# Fitting a Minibinder to a Rieske Domain-Containing Protein

A phenylalanine in a loop of the target, a Rieske domain-containing protein, offers its ring to both helices of a 70-residue minibinder.

Target: MKKHLLIFIVLTLFLGCSDSSFNNKNPYIPNYTFTIDINMNLPAYSNLQYPSNAIYYSGIGTKGIYIFNTGSGYNAFDAACPNQVISSCSTMTLKGINLICPCDSAEYSLFTGQGGSQYPLKQYRVEVNGNVLRVYN

Starting binder: SEEREMIEKALKHKQGALAFRIKALKYVIRDAREGKSTKSPKNIRLEIRVIIRAIIKVSIQIRILKAMLQ

Computed backbone of the complex, before any changes:
């Protein structure tokens, strides 16, 4: 009994930790291909070098992207609300460590991309090369 | 010395990063306790785990930097 419980707990921890699959598909958000380089030495982007800072980068993806310094790396997300058909309210706003969807007031963590609704934030890949972030889909 | 000044600058930066992560953790816990969060309980627990792992990582880096100043 005790051994089976411990084995089960260890197995569930390994399964959770080994999820390396990167699936960012969302039924409401088109899967546009792009690559951008963000030079954090430039004044417009230098705040990304410090934890807690996010920037908004327009003109790519569906509603632009937010890039967030987690303190241990960088996350990039489409700014489009991930749980509704795209409309004039669909560009999320930054509030502290969250993005807030104006359409339904739902909040999503910039640390995890997760909220309380069916779909998480649409996440994009980030590669770090010195002071340059490559964000792509 | 120039080396010591660089280590002290890095230490100050890491201490700021630690303070940010502690503030973020407090905000997440407070928001959940007050019932103001729209995030699911499962995802709040995940977020807390992510922030705690980051706190541990930066705390180790701070300890290493402090040891280098001795």
């Amino acid at each position: 009994m005790k051994k089976h419980l411990l084995i089960f707990i260890v197995l569930t921890l390994f399964l959770g930790c080994s999820d390396s699959s990167f699936n960012n598909k969302n039924p409401y958000i088109p899967n546009y291909t792009f690559t951008i380089d963000i030079n954090m030495n430039l004044p417009a982007y230098s705040n990304l070098q410090y934890p807690s800072n996010a920037i908004y980068y327009s003109g790519i993806g569906t509603k632009g992207i937010y890039i967030f310094n987690t303190g241990s790396g960088y996350n990039a997300f489409d700014a489009a609300c991930p749980n509704q058909v795209i409309s004039s309210c669909s560009t999320m706003t930054l509030k502290g460590i969250n993005l807030i969807c104006p359409c339904d007031s739902a909040e999503y963590s910039l640390f995890t991309g997760q909220g309380g609704s069916q779909y998480p934030l649409k996440q994009y890949r980030v590669e770090v090369n010195g002071n340059v972030l490559r964000v792509y889909n | 010395s120039e080396e010591r000044e660089m280590i002290e600058k890095a230490l100050k930066h890491k201490q700021g990063a630690l303070a940010f992560r502690i503030k973020a953790l407090k905000y997440v816990i407070r928001d959940a306790r007050e019932g103001k969060s729209t995030k699911s309980p499962k995802n709040i627990r995940l977020e807390i785990r992510v922030i705690i792992r980051a706190i541990i990582k930066v705390s180790i880096q701070i300890r290493i930097l402090k040891a280098m100043l001795q």

That residue, target Phe111, forms a nonpolar surface with target Pro51 and Ile97, while the binder's connecting loop runs along target Glu107 and Gly115. All structures and binding effects described here are computed predictions, not laboratory measurements. Each mutant is compared with the current lead, initially the starting binder. Substituted residues always belong to the binder, and their contact partners to the target.

## Asp31→Arg + Ile60→Met

Asp31, on the first helix, sits near the similarly charged Glu107; Ile60, on the second, has no lasting partner. Predicted affinity rises, and this mutant becomes the current lead. Arg31 forms a salt bridge with Glu107, while Met60 stays unengaged. Turning repulsion into attraction is a plausible cause, though neither substitution is tested alone.

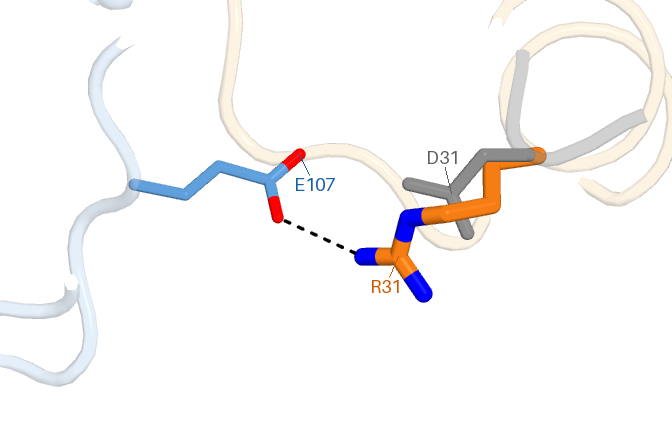
Asp31→Arg beside target Glu107, with the old side chain gray, the new one orange and the target blue. Only one of the repeated predictions is pictured each time, with dashes for its possible hydrogen bonds; the text follows the consensus of the predictions, so the two can differ.

## Tyr27→Thr + Thr38→Asn

First-helix Tyr27 rests against Ile97, and loop residue Thr38 hydrogen-bonds with Glu107. Predicted affinity is essentially unchanged, so the current lead stays. Thr27 loses Ile97, while Asn38 touches Ala106 and bonds to the backbone of Ser105 and Glu107. Losses and gains may cancel.

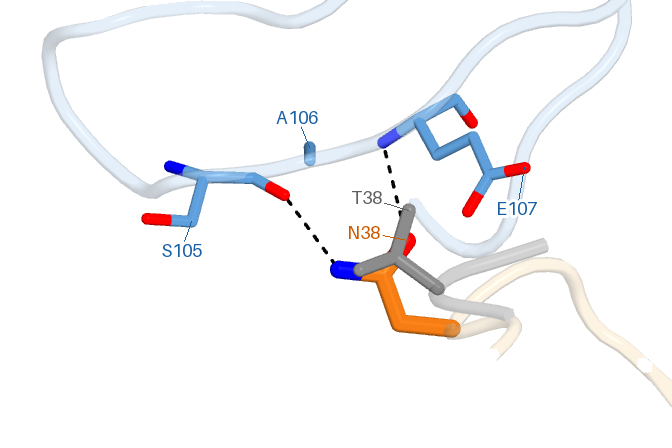
Thr38→Asn near target Ser105, Ala106 and Glu107, with the old binder overlaid on the new pose.

## Ser37→His + Glu47→Ser

Ser37 in the loop hydrogen-bonds to Glu107; Glu47 on the second helix bonds to Ser109 and touches Thr112. The pair is predicted to diminish binding greatly and is discarded. No reliable bound arrangement emerges, possibly because both polar links are disturbed.

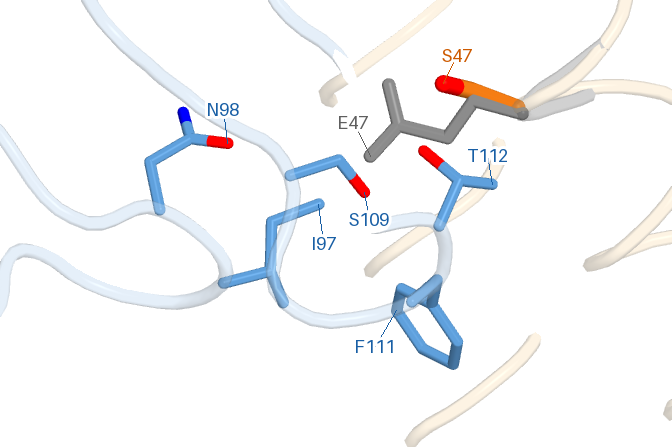
Glu47→Ser overlaid on the earlier pose, near target Ser109, Phe111 and Thr112.

## Thr38→Gly + Asn43→Gln

Thr38 bonds with Glu107, while Asn43, early in the second helix, touches Gln114 and bonds to the Gly115 backbone. Predicted affinity falls steeply, and the binder's placement becomes uncertain. Glycine may loosen the loop, or the longer glutamine may overshoot its partner.

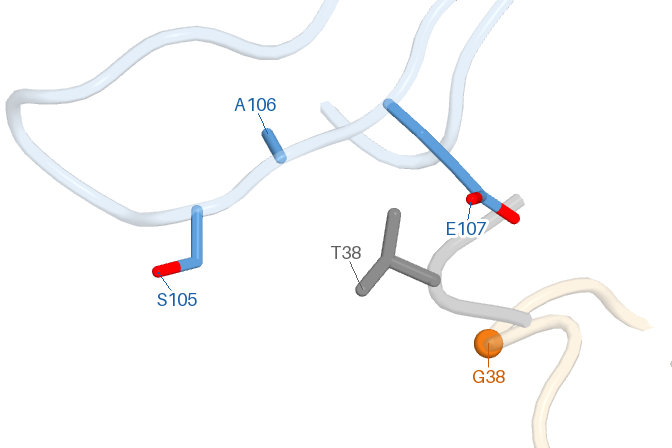
Thr38→Gly overlaid on the earlier pose, near target Ser105, Ala106 and Glu107.

## Arg21→Leu + Lys57→Arg

First-helix Arg21 hydrogen-bonds to the backbone of Thr70 and Gly71; second-helix Lys57 makes no persistent contact. The mutant far outperforms the current lead in silico and replaces it. Leu21 settles against Pro51 and Phe111, and Arg57 reaches Ser72. Burying nonpolar surface may be worth more here than the lost hydrogen bonds, although the two effects are not separated.

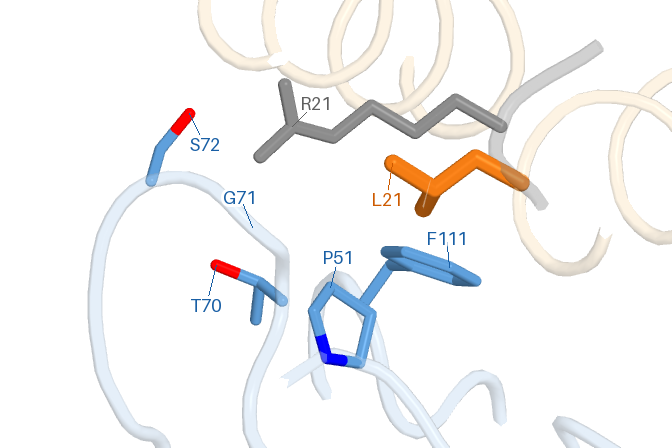
Arg21→Leu among target Pro51, Thr70, Gly71, Ser72 and Phe111.

## Arg57→Asn

Arg57 lies against Ser72. With asparagine, predicted affinity holds about level, and the current lead keeps arginine. Asn57 bonds to the Gly71 backbone instead. This tolerance suggests, without proving, that Leu21 supplies much of the preceding gain.

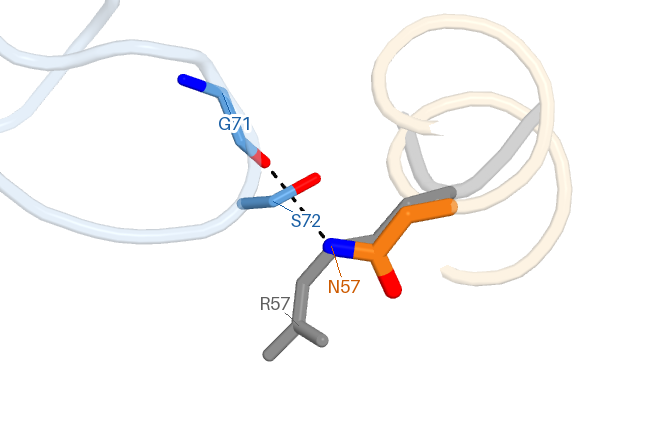
Arg57→Asn beside target Gly71 and Ser72.

## Ser37→Arg + Thr38→Asn

Both original loop residues hydrogen-bond with Glu107. Replacing them is expected to hurt, and the mutant is dropped. Arg37 finds no stable partner; Asn38 bonds to Glu107 and the Gly116 backbone, while binder Ser40 loses its bond to Gly115. Since Asn38 is tolerated in an earlier pairing, suspicion falls on position 37.

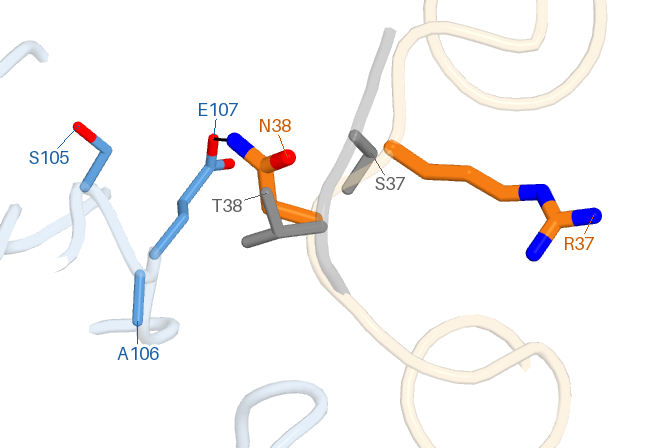
Ser37→Arg + Thr38→Asn near target Ser105, Ala106 and Glu107.

## Ala24→Val + Lys39→Thr

First-helix Ala24 touches Ile97 and Phe111. Lys39, in the loop, bonds to Asn98 and lies along Glu107, Ser109 and Gly115. This mutant underperforms in silico. Val24 keeps alanine's partners, but Thr39 reaches only Gly115, and binder Ser37 and Thr38 lose bonds to Glu107. The long lysine may help hold the loop in register.

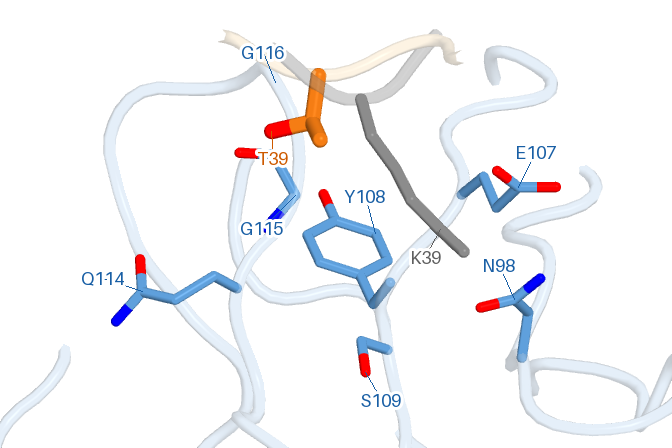
Lys39→Thr near target Asn98, Glu107, Ser109 and Gly115.

## Ser40→Gln + Val50→Leu

Loop residue Ser40 pairs backbone to backbone with Gly115, and second-helix Val50 meets Phe111 and Thr112. Predicted affinity falls. Gln40 preserves the backbone bond and adds contact with Gly116, but Leu50 only grazes valine's partners, perhaps because its shape fits less well.

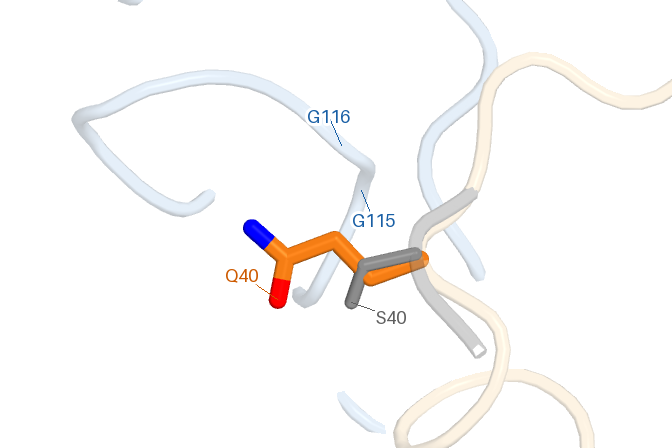
Ser40→Gln beside target Gly115 and Gly116.

## Ser40→Arg + Glu47→Phe

Ser40 holds the Gly115 backbone, and Glu47 hydrogen-bonds to Ser109. Together, the substitutions are expected to hurt badly. The modelled complex is too uncertain to interpret, but phenylalanine cannot reproduce glutamate's hydrogen bond, which may contribute.

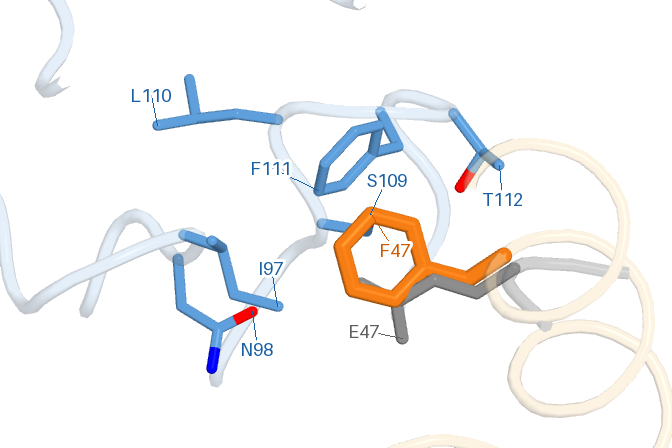
Glu47→Phe overlaid on the earlier pose, near target Ser109, Phe111 and Thr112.

## Ala54→Met

Ala54, on the second helix, touches Gly71. Methionine is predicted to boost binding and joins the current lead. It extends across Thr70, Ser72 and Phe111, and binder Phe20 gains Thr70 and Phe111, although some contacts elsewhere lapse. The flexible side chain probably fills space that alanine leaves empty.

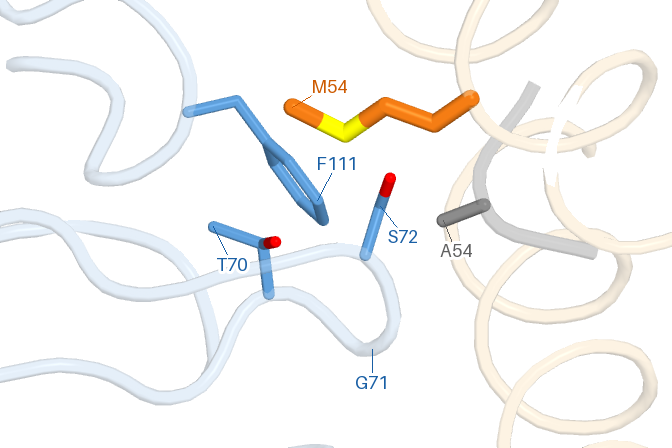
Ala54→Met among target Thr70, Gly71, Ser72 and Phe111.

## Glu47→Met

Glu47 bonds to Ser109 and leans on Thr112. Predicted affinity falls sharply, leaving no trustworthy model of the complex, so glutamate stays. This substitution isolates position 47: methionine offers similar length without the carboxylate, suggesting that the hydrogen bond matters. Serine's short reach and phenylalanine's nonpolar ring fit the same reading.

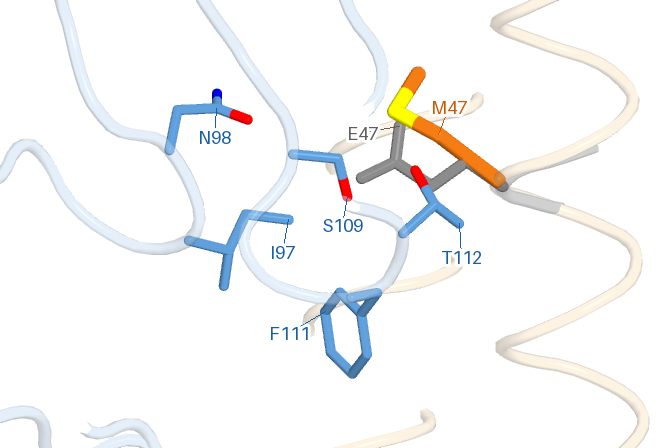
Glu47→Met overlaid on the earlier pose, near target Ser109, Phe111 and Thr112.

## Ala17→Met

First-helix Ala17 nestles against Pro51 and Gly71. In silico, the mutant underperforms the current lead. Met17 keeps the same partners, but binder Phe20 loses Thr70 and binder Val58 loses Ser72. Extra bulk may prop the surfaces apart.

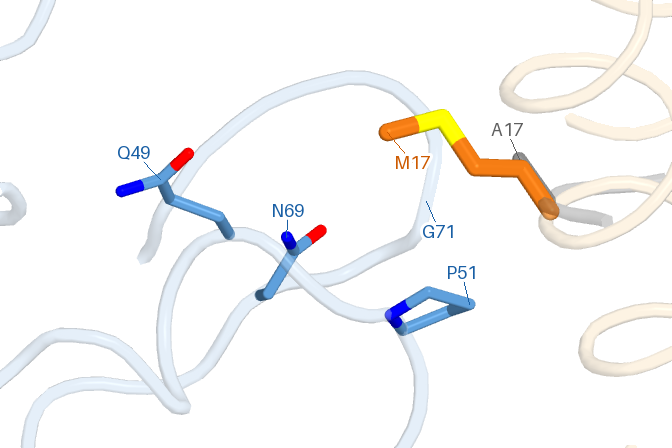
Ala17→Met near target Gln49, Pro51, Asn69 and Gly71.

## Leu21→Phe

Leu21 now rests on Phe111. An aromatic replacement is predicted to diminish binding severely. Phe21 adds Thr70 and Gly71, yet binder Ala17, Phe20 and Val58 lose their contacts with that same target loop. The rigid ring seems to displace its neighbours.

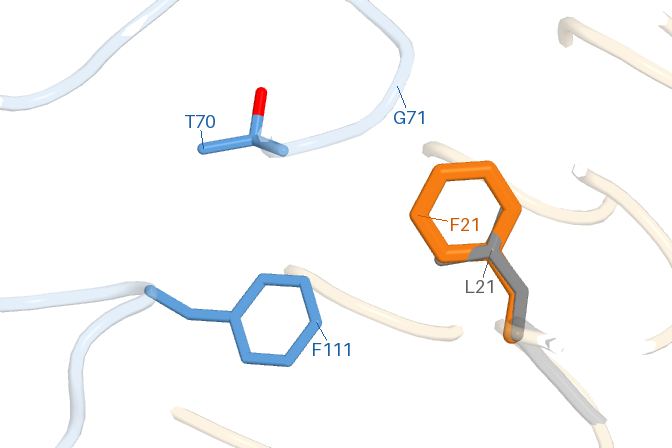
Leu21→Phe near target Thr70, Gly71 and Phe111, with the old binder overlaid on the new pose.

## Ala17→Phe

Ala17 presents just a methyl side chain near Pro51 and Gly71. With phenylalanine, predicted affinity falls a long way. Phe17 retains these partners, but binder Phe20 loses Pro51, Phe68 and Thr70. As with methionine, crowding is likely, here aggravated by rigidity.

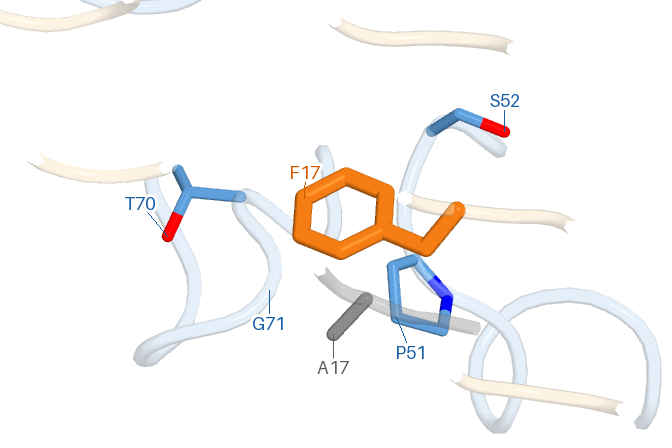
Ala17→Phe near target Pro51, Ser52, Thr70 and Gly71.

## Phe20→Tyr

Phe20, on the first helix, is surrounded by Pro51, Ser52, Phe68, Thr70, Ile97 and Phe111. Adding a hydroxyl is expected to hurt. Tyr20 touches only target Tyr50 and Pro51, suggesting that the largely nonpolar pocket accommodates the extra polar group poorly.

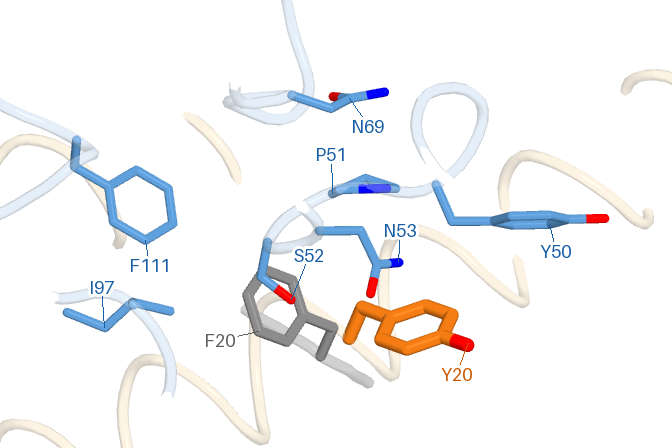
Phe20→Tyr near target Tyr50, Pro51, Ile97 and Phe111.

## Tyr27→Met + Val50→Asn

Tyr27 contacts Ile97, and Val50 contacts Thr112. The mutant underperforms in silico and is set aside. Both new residues keep those partners, but binder Glu47 loses Thr112, Ala17 loses Pro51, and Thr38 loses a bond to Glu107. The contacts do not reveal which substitution is responsible.

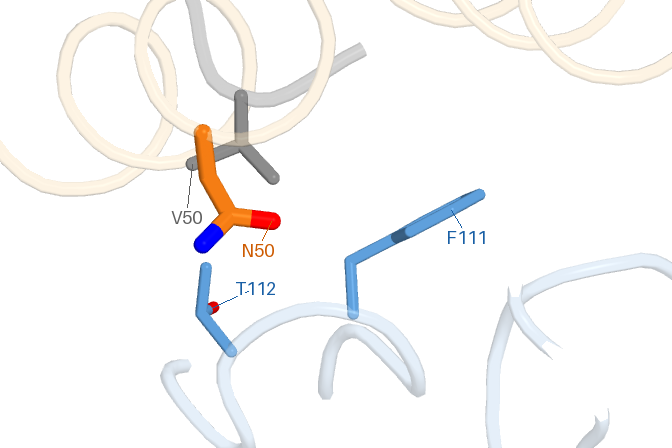
Val50→Asn beside target Phe111 and Thr112.

## The design and its interface

The best design overall carries Arg21→Leu + Asp31→Arg + Ala54→Met + Lys57→Arg + Ile60→Met. It far outperforms the starting binder in silico, and its interface is predicted with confidence.

Final binder: SEEREMIEKALKHKQGALAFLIKALKYVIRRAREGKSTKSPKNIRLEIRVIIRMIIRVSMQIRILKAMLQ

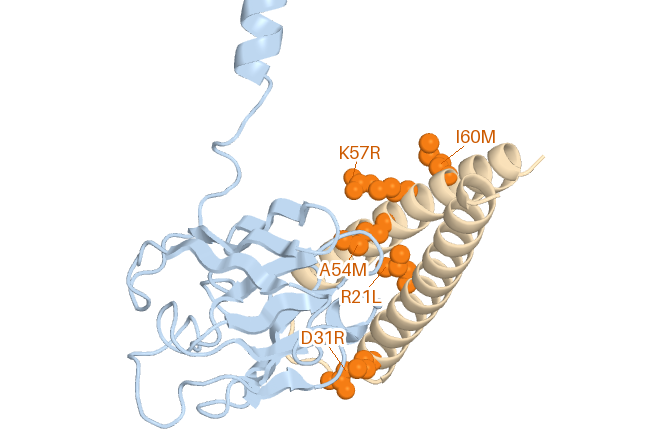
The final complex, with the target pale blue, the binder pale orange and side chains differing from the start as orange spheres.

The predictions favor a closely fitted nonpolar core around target Phe111 and Pro51: phenylalanine at binder position 20, leucine at 21, methionine at 54 and a small alanine at 17. Beside it, they favor glutamate at 47 for target Ser109 and, on evidence from paired substitutions, arginine at 31 opposite target Glu107. Binder Ser37, Lys39, Asn43 and Val50 also appear worth keeping, though none is tested alone.

They disfavor bulk at 17, phenylalanine at 21, a hydroxyl on the ring at 20 and loss of the carboxylate at 47. A larger side chain appears useful where it fills a gap, and costly where it pushes binder Phe20 away from its partners.